# Substitutions in a nanobody designed against ribosomal protein uL24

The target is bacterial large ribosomal subunit protein uL24.

Target sequence: MYKRVKIRKGDTVKVIAGGNKGKTGTVMQVLRKDDRVLVENVNMVTKHVKPSPANPQGGIEKKEAPIHISNVMVVDASGNATRIGRRRGDDGKLVRYSKKSDQSLN

Starting nanobody, numbered sequentially along the chain: QVQLVESGGGLVQAGGSLRLSCAASGIIDDYFSLAWYRQDPGKQRALVARILQGDYTSYDDSVKGRFTISRDNAKNTVHLQMNSLKPEDTAVYYCNAWDYTDFKDYWGQGTQVTVSS

Modelled complex:
């Protein structure tokens, strides 16, 4: 086994390892430099903003932190967490497909 | 290192529209999200809308269908088109940039939006 098929923006993924295992979400961004993704509402970090003269209320802010692609699997249209293959599509270009359901993916 | 300057706020009647703009200086790459927050007096800032790399957007439920966030990478600006404004939308609106590499926030100084009934 030599390579994984790349995850794309808009894919639904399921986290398969770590503290977020079992969570699903939509890929907001692929950070290709680091082989990481941002997944909506997954791997949330909390930033505590202390009260200050500029922001007297302070507060709590939550934002997604990147997740390495080895820790997620794409979820296909049938809802299966799956490995991704490639095959030639209708236009002769390689397209991704779900190895579990044999459905084509975007 | 990143500086943000908002503009476009003002007074508008309910049902009206405003367009907020945020000019960014400094490098904004794929590791940044850009966002608009708003803050009522005595409350915490709350996320209104955010945009990543030009095509991923998300909105607070209270503004979906009325507000549109967009960015112009060539001019290094982000916009919030606010339609069908309600008195509840009255707030100071802040532009935000979040750097995913070091988790630093950058904030503008805010622009007042006042929606009269």
């Amino acid at each position: 086994m030599y390579k994984r098929v790349k995850i794309r923006k808009g894919d639904t993924v399921k986290v398969i390892a770590g503290g977020n295992k079992g969570k699903t979400g939509t890929v907001m961004q692929v950070l290709r430099k680091d082989d990481r993704v941002l997944v909506e509402n997954v791997n949330m970090v909390t930033k505590h903003v202390k009260p200050s003269p500029a922001n007297p209320q302070g507060g709590i802010e939550k934002k997604e932190a990147p997740i390495h692609i080895s820790n997620v699997m794409v979820v296909d249209a049938s809802g299966n967490a799956t490995r991704i293959g490639r095959r030639r599509g209708d236009d002769g270009k390689l397209v991704r497909y779900s190895k579990k359901s044999d459905q084509s993916l975007n | 290192q990143v500086q943000l300057v908002e503009s476009g706020g003002g007074l508008v009647q309910a049902g009206g529209s405003l367009r907020l703009s945020c000019a960014a200086s400094g490098i904004i790459d794929d590791y940044f999200s850009l966002a608009w927050y708003r803050q009522d007096p005595g409350k915490q800032r709350a996320l209104v809308a955010r945009i990543l790399q030009g095509d991923y957007t998300s909105y607070d439920d209270s503004v979906k269908g009325r507000f549109t966030i967009s960015r112009d990478n060539a001019k290094n600006t982000v916009h919030l088109q606010m339609n069908s404004l309600k008195p509840e939308d009255t707030a100071v609106y802040y532009c935000n940039a979040w750097d995913y590499t070091d988790f630093k926030d950058y904030w503008g100084q805010g622009t007042q939006v006042t929606v009269s009934s």

All structures and binding effects described here are computed predictions, with no experimental test.

Trial 1. With Q53->L + Y56->E in CDR2, the modelled interface deteriorates. In the starting design, which remains the baseline, binder Q53 hydrogen-bonds to target Q29, while binder Y56 rests against target M28 and hydrogen-bonds to E40. The variant cannot be placed reliably, so its contacts are unknown, and neither substitution can be singled out.

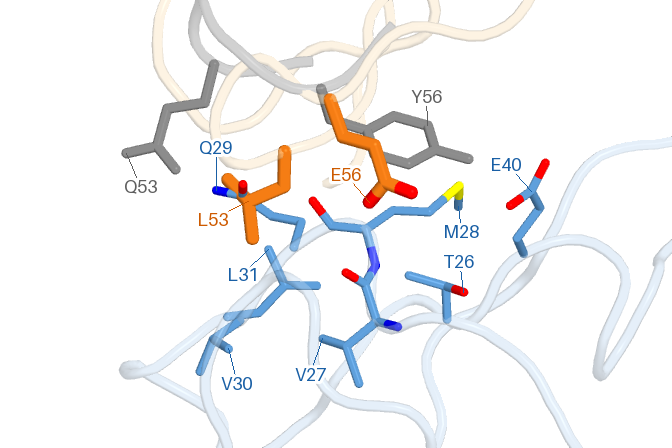
Q53->L + Y56->E overlaid on the baseline pose near target M28, Q29 and E40, with old side chains gray, new ones orange and target residues blue. The close-ups each come from a single predicted structure, whose polar contacts are dashed; the text follows the consensus of the predictions, so the two can differ.

Trial 2. W98->F in CDR3 improves the modelled interface greatly and becomes the baseline. Both rings lie against target K63, but the binder framework gains hydrogen bonds from Y37 to target K63 and from Q44 to the backbone of target I60. The smaller ring may let the neighboring framework settle more favorably.

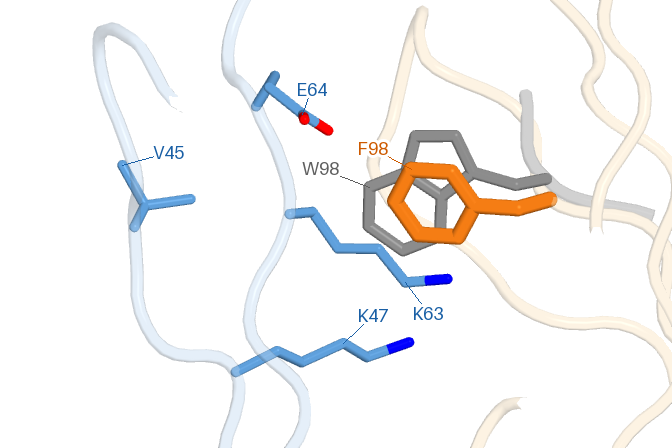
W98->F beside target V45, K47, K63 and E64.

Trial 3. The pair Y31->D + Y56->F makes the modelled interface deteriorate. In CDR1, binder Y31 touches target L31, K33 and D34 and hydrogen-bonds to D34; aspartate keeps L31 and forms a salt bridge with K33, but loses D34. Binder F56 retains target M28 and touches E40 without the former hydrogen bond. This trial alone cannot apportion the cost.

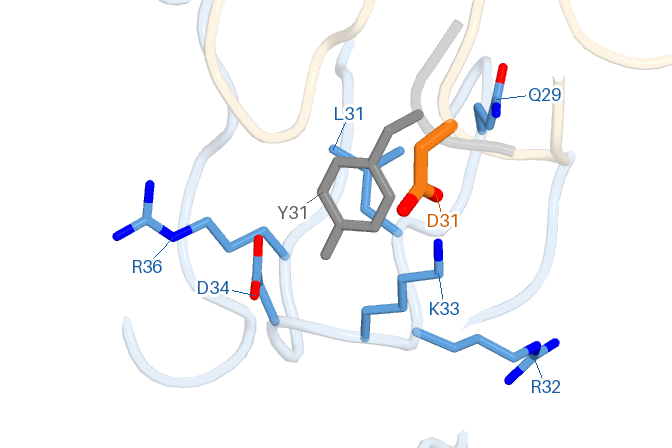
Y31->D among target L31, K33, D34 and R36.

Trial 4. When Y31->D is made alone, the modelled interface deteriorates sharply. The new salt bridge with target K33 again comes at the expense of D34, and the binder framework loses hydrogen bonds to target A54, I60 and K63. On this baseline, the added charge pair apparently cannot offset the wider losses.

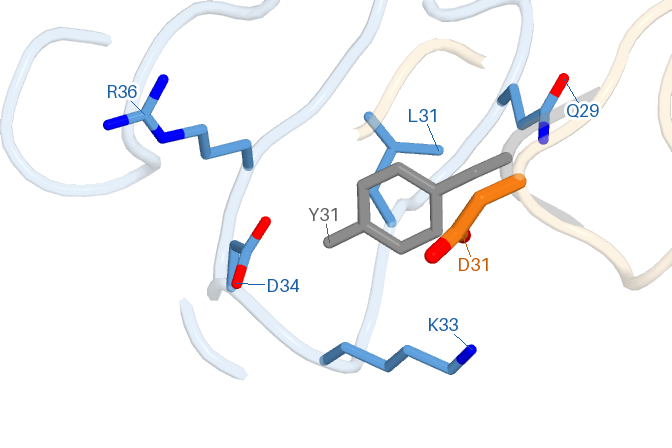
Y31->D with target Q29, L31, K33 and D34.

Trial 5. Y56->F alone leaves the modelled interface essentially unchanged and is not retained. The ring still covers target M28 and meets E40, although it can no longer hydrogen-bond there. The hydroxyl thus appears dispensable, which points to Y31->D as the liability in trial 3.

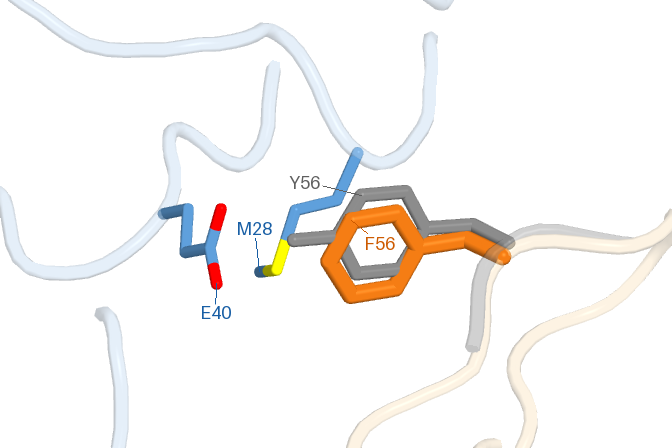
Y56->F next to target M28 and E40.

Trial 6. Following Y56->I, the modelled interface deteriorates severely. No dependable pose emerges to show what replaces the tyrosine's contacts with target M28 and E40. Since phenylalanine is tolerated, a flat ring probably suits this surface better than a shorter, branched side chain.

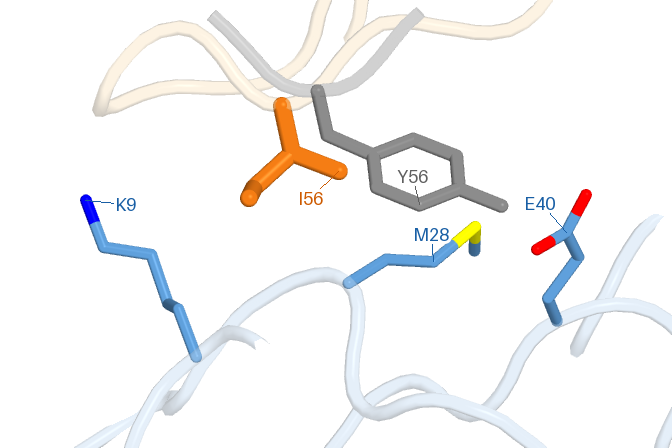
Y56->I near target K9, M28 and E40.

Trial 7. With S58->R + Y100->W, in CDR2 and CDR3 respectively, the modelled interface deteriorates. Binder S58 has no consistent partner, whereas R58 forms a salt bridge with target E64, but binder R50 loses its own bridge to that residue. Binder W100 keeps the tyrosine's contact with target L38 and extends to K63 and E64. The arginine seems merely to take over an existing interaction.

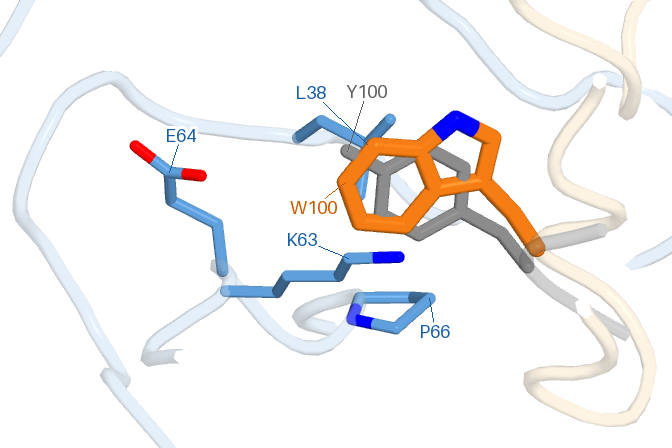
Y100->W beside target L38, K63, E64 and P66.

Trial 8. N96->Y + F103->D in CDR3 causes a large deterioration of the modelled interface. Binder N96 only grazes target K63, while tyrosine hydrogen-bonds to both E61 and K63. However, binder F103 lies on target V45, A65 and P66 and bonds through its backbone to K47, whereas aspartate keeps only a marginal contact with K47. Uncovering this nonpolar patch is a plausible cost, though the substitutions are not separated.

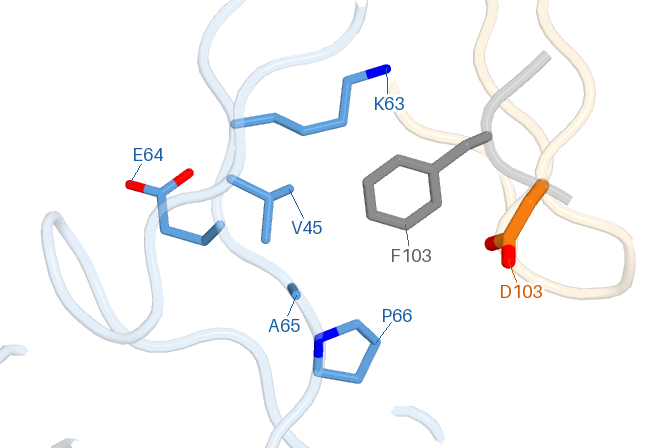
F103->D near target V45, A65 and P66.

Trial 9. Under Y56->L + F103->L, the modelled interface deteriorates markedly. Binder L56 keeps target M28 but loses the bond to E40. Binder L103 holds target A65 and the backbone bond to K47, yet no longer reaches V45 or P66. Hydrophobicity alone seems insufficient at one or both sites, where a ring offers a broader face.

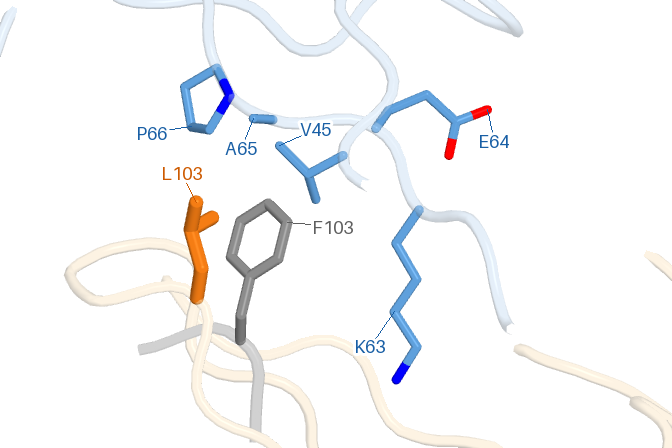
F103->L with target V45, A65 and P66.

Trial 10. Y100->W on its own makes the modelled interface deteriorate strongly. The larger ring adds target K63 and E64 to the existing L38 contact, but binder Q44, R45 and Q53 lose hydrogen bonds to target I60, A54 and K9, respectively. Extra local packing may come at the price of a poorer fit elsewhere on this baseline.

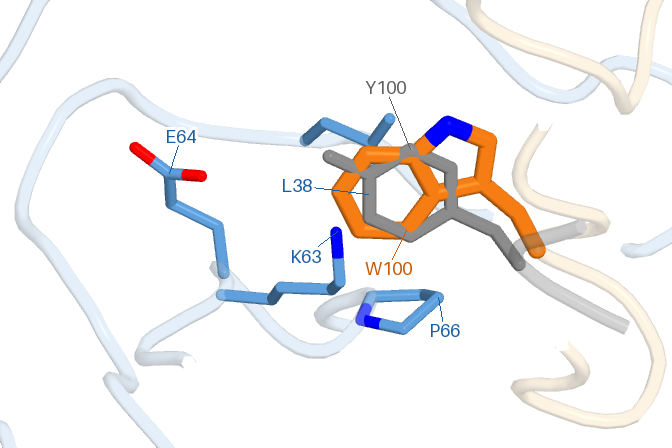
Y100->W among target L38, K63, E64 and P66.

Trial 11. With L52->F + Y100->W, the modelled interface improves, and both substitutions enter the baseline. In CDR2, binder F52 preserves the leucine's contacts with target M28 and Q29 and also reaches L38. Binder W100 touches target L38 and K63, and binder Y37 shifts its hydrogen bond from target K63 to E61. Comparison with trial 10 shows that F52 turns the result around when W100 is present, perhaps because the rings fit together around target L38. Its effect without W100 is untested.

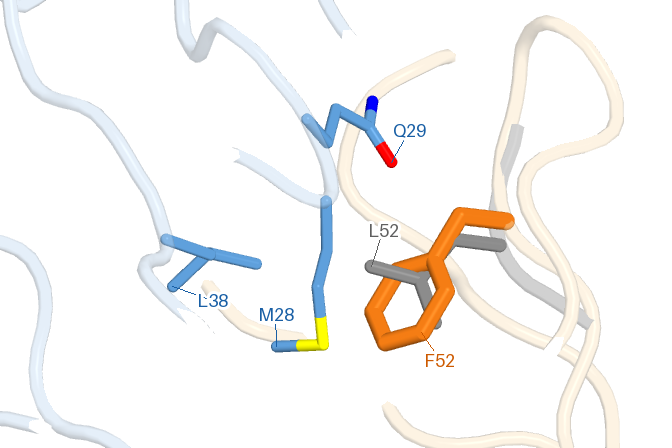
L52->F beside target M28, Q29 and L38.

Trial 12. Repeating Y56->F on the new baseline leaves the modelled interface about level, and tyrosine stays. Phenylalanine keeps target T26 and M28, gives up K9, and touches E40 without bonding to it. As in trial 5, the ring appears to matter more than its hydroxyl.

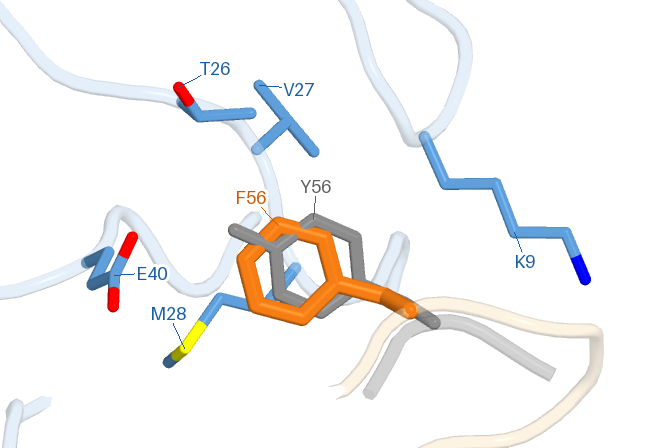
Y56->F with target K9, T26, M28 and E40.

Trial 13. D30->W + F52->W brings a steep deterioration of the modelled interface. In the baseline, the backbone of binder D30 in CDR1 bonds to target Q29, and binder F52 sits against target M28, Q29 and L38. The tryptophans may be too bulky, but the variant's placement is too uncertain to show this or to implicate either one.

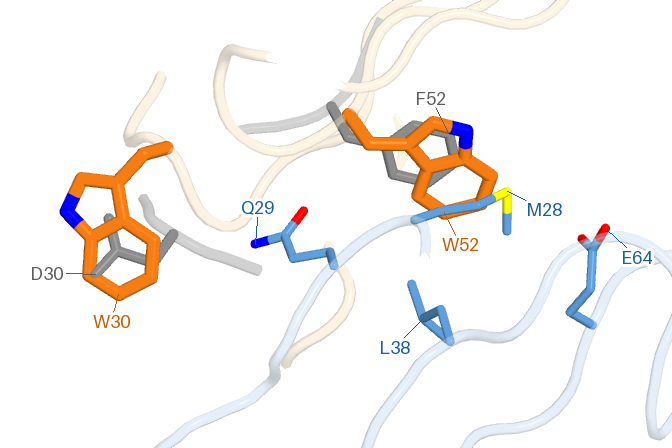
D30->W + F52->W overlaid on the baseline pose near target M28, Q29, L38 and E64.

Trial 14. After F52->V + F98->P, the modelled interface deteriorates greatly. The substitutions remove the rings that meet target M28, Q29 and L38 on one side and K47 and K63 on the other, and no reliable arrangement is found. Lost packing and proline's restriction of the backbone are both possible causes.

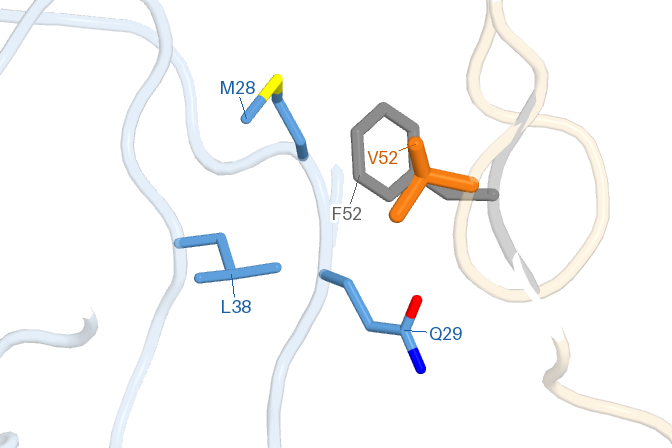
F52->V overlaid on the baseline pose beside target M28, Q29 and L38.

Trial 15. G54->S in CDR2 improves the modelled interface and is carried forward. Serine keeps the glycine's backbone hydrogen bond to target K9, packs against that residue, and adds bonds to target Q29 and the M28 backbone. Salt bridges also appear between binder D29 and target K33 and between binder R50 and target E40, although binder D30 loses its bond to target Q29. A small polar residue plausibly helps seat the loop along this strand.

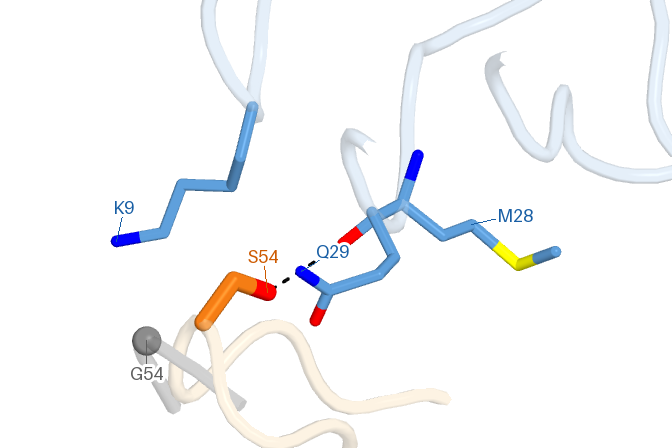
G54->S next to target K9, M28 and Q29.

Trial 16. With Y56->R, the modelled interface deteriorates. Tyrosine spans target K9, T26, M28 and E40, whereas arginine touches only G10 and M28 and forms no salt bridge with E40. Binder R50 also loses its own bridge to target E40. The result again suggests that this site prefers an aromatic face, despite the nearby negative charge.

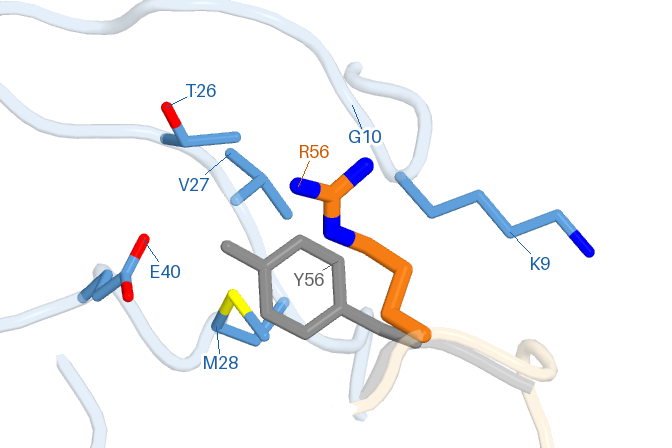
Y56->R among target K9, G10, T26, M28 and E40.

Trial 17. Y31->P has little net effect on the modelled interface and is not adopted. Proline retains target L31 but gives up K33 and the hydrogen bond to D34, and binder D29 loses its salt bridge. New packing by binder S54 on target Q29, and by binder F103 on target K47 and K63, may compensate. The tyrosine does not appear essential on this baseline.

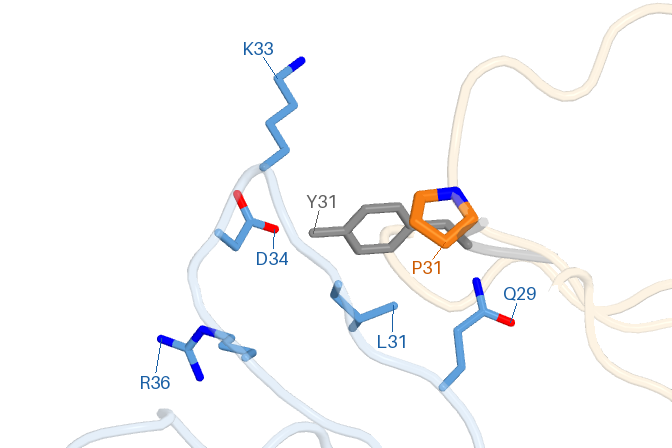
Y31->P near target L31, K33 and D34.

Trial 18. Combining Y31->F + F98->G makes the modelled interface deteriorate sharply. Binder F31 keeps target L31 and K33 but not the bond to D34. Binder G98 scarcely reaches target K63, where phenylalanine lies against both K47 and K63. Given the tolerance seen in trial 17, removal of the F98 ring is the likelier cause, though it is not isolated.

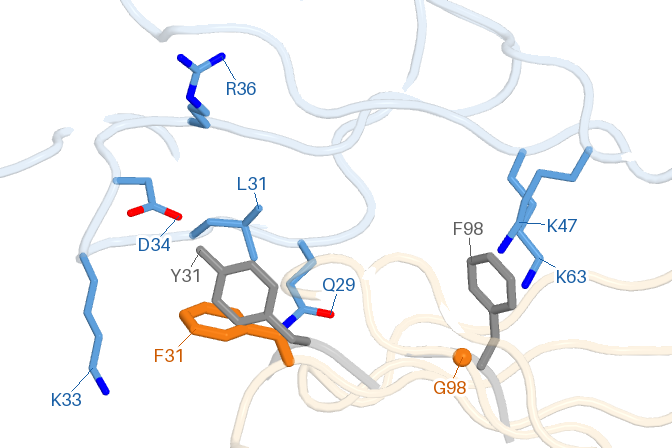
Y31->F + F98->G with target L31, K33, D34, K47 and K63.

Trial 19. With Y31->E, the modelled interface holds roughly steady, and the baseline is kept. Glutamate only brushes target L31 and K33 and lacks the tyrosine's bond to D34, while binder R50 trades its salt bridges with target E40 and E64 for E61. The contacts do not explain why this acid is tolerated when aspartate in trial 4 is not; both side-chain length and baseline differ.

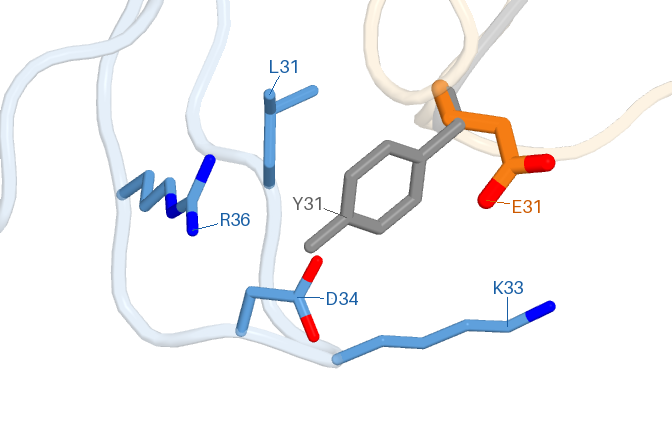
Y31->E beside target L31, K33, D34 and R36.

The best design overall is that of trial 15, carrying L52->F + G54->S + W98->F + Y100->W. Its interface is modelled with confidence and is greatly improved over that of the starting design.

Final sequence: QVQLVESGGGLVQAGGSLRLSCAASGIIDDYFSLAWYRQDPGKQRALVARIFQSDYTSYDDSVKGRFTISRDNAKNTVHLQMNSLKPEDTAVYYCNAFDWTDFKDYWGQGTQVTVSS

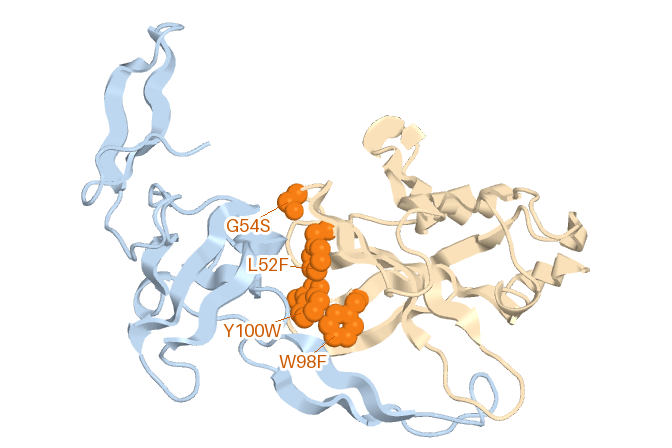
The final complex, with the target pale blue, the binder pale orange and side chains that differ from the start as orange spheres.

Against this target, the predictions favor aromatic side chains of the appropriate size on nonpolar patches and lysine side chains. In binder CDR3, phenylalanine is preferred to tryptophan at position 98, against target K47 and K63, while binder F103 covers target V45, A65 and P66. Binder F52 and W100 share target L38, and the tryptophan is favored only with that partner. Binder position 56 calls for a ring over target M28, with tyrosine and phenylalanine about equal.

Polar contacts surround this packing. Serine is favored over glycine at binder position 54, beside target K9, M28 and Q29. In the final model, binder D29 pairs with target K33, binder R50 with target E40 and E64, and binder D105 with target K47. Framework residues Y37, Q44 and R45 hydrogen-bond to target E61, I60 and A54, respectively, and the Q44 and R45 bonds are lost in several poorer variants. Binder position 31 is permissive in the final background, accepting proline or glutamate, although aspartate is costly in an earlier one.

The predictions disfavor isoleucine or arginine at binder position 56, combinations that strip the rings from positions 52, 98 or 103, and paired tryptophans at 30 and 52. They reward an added salt bridge or a larger side chain only when the rest of the interface accommodates it.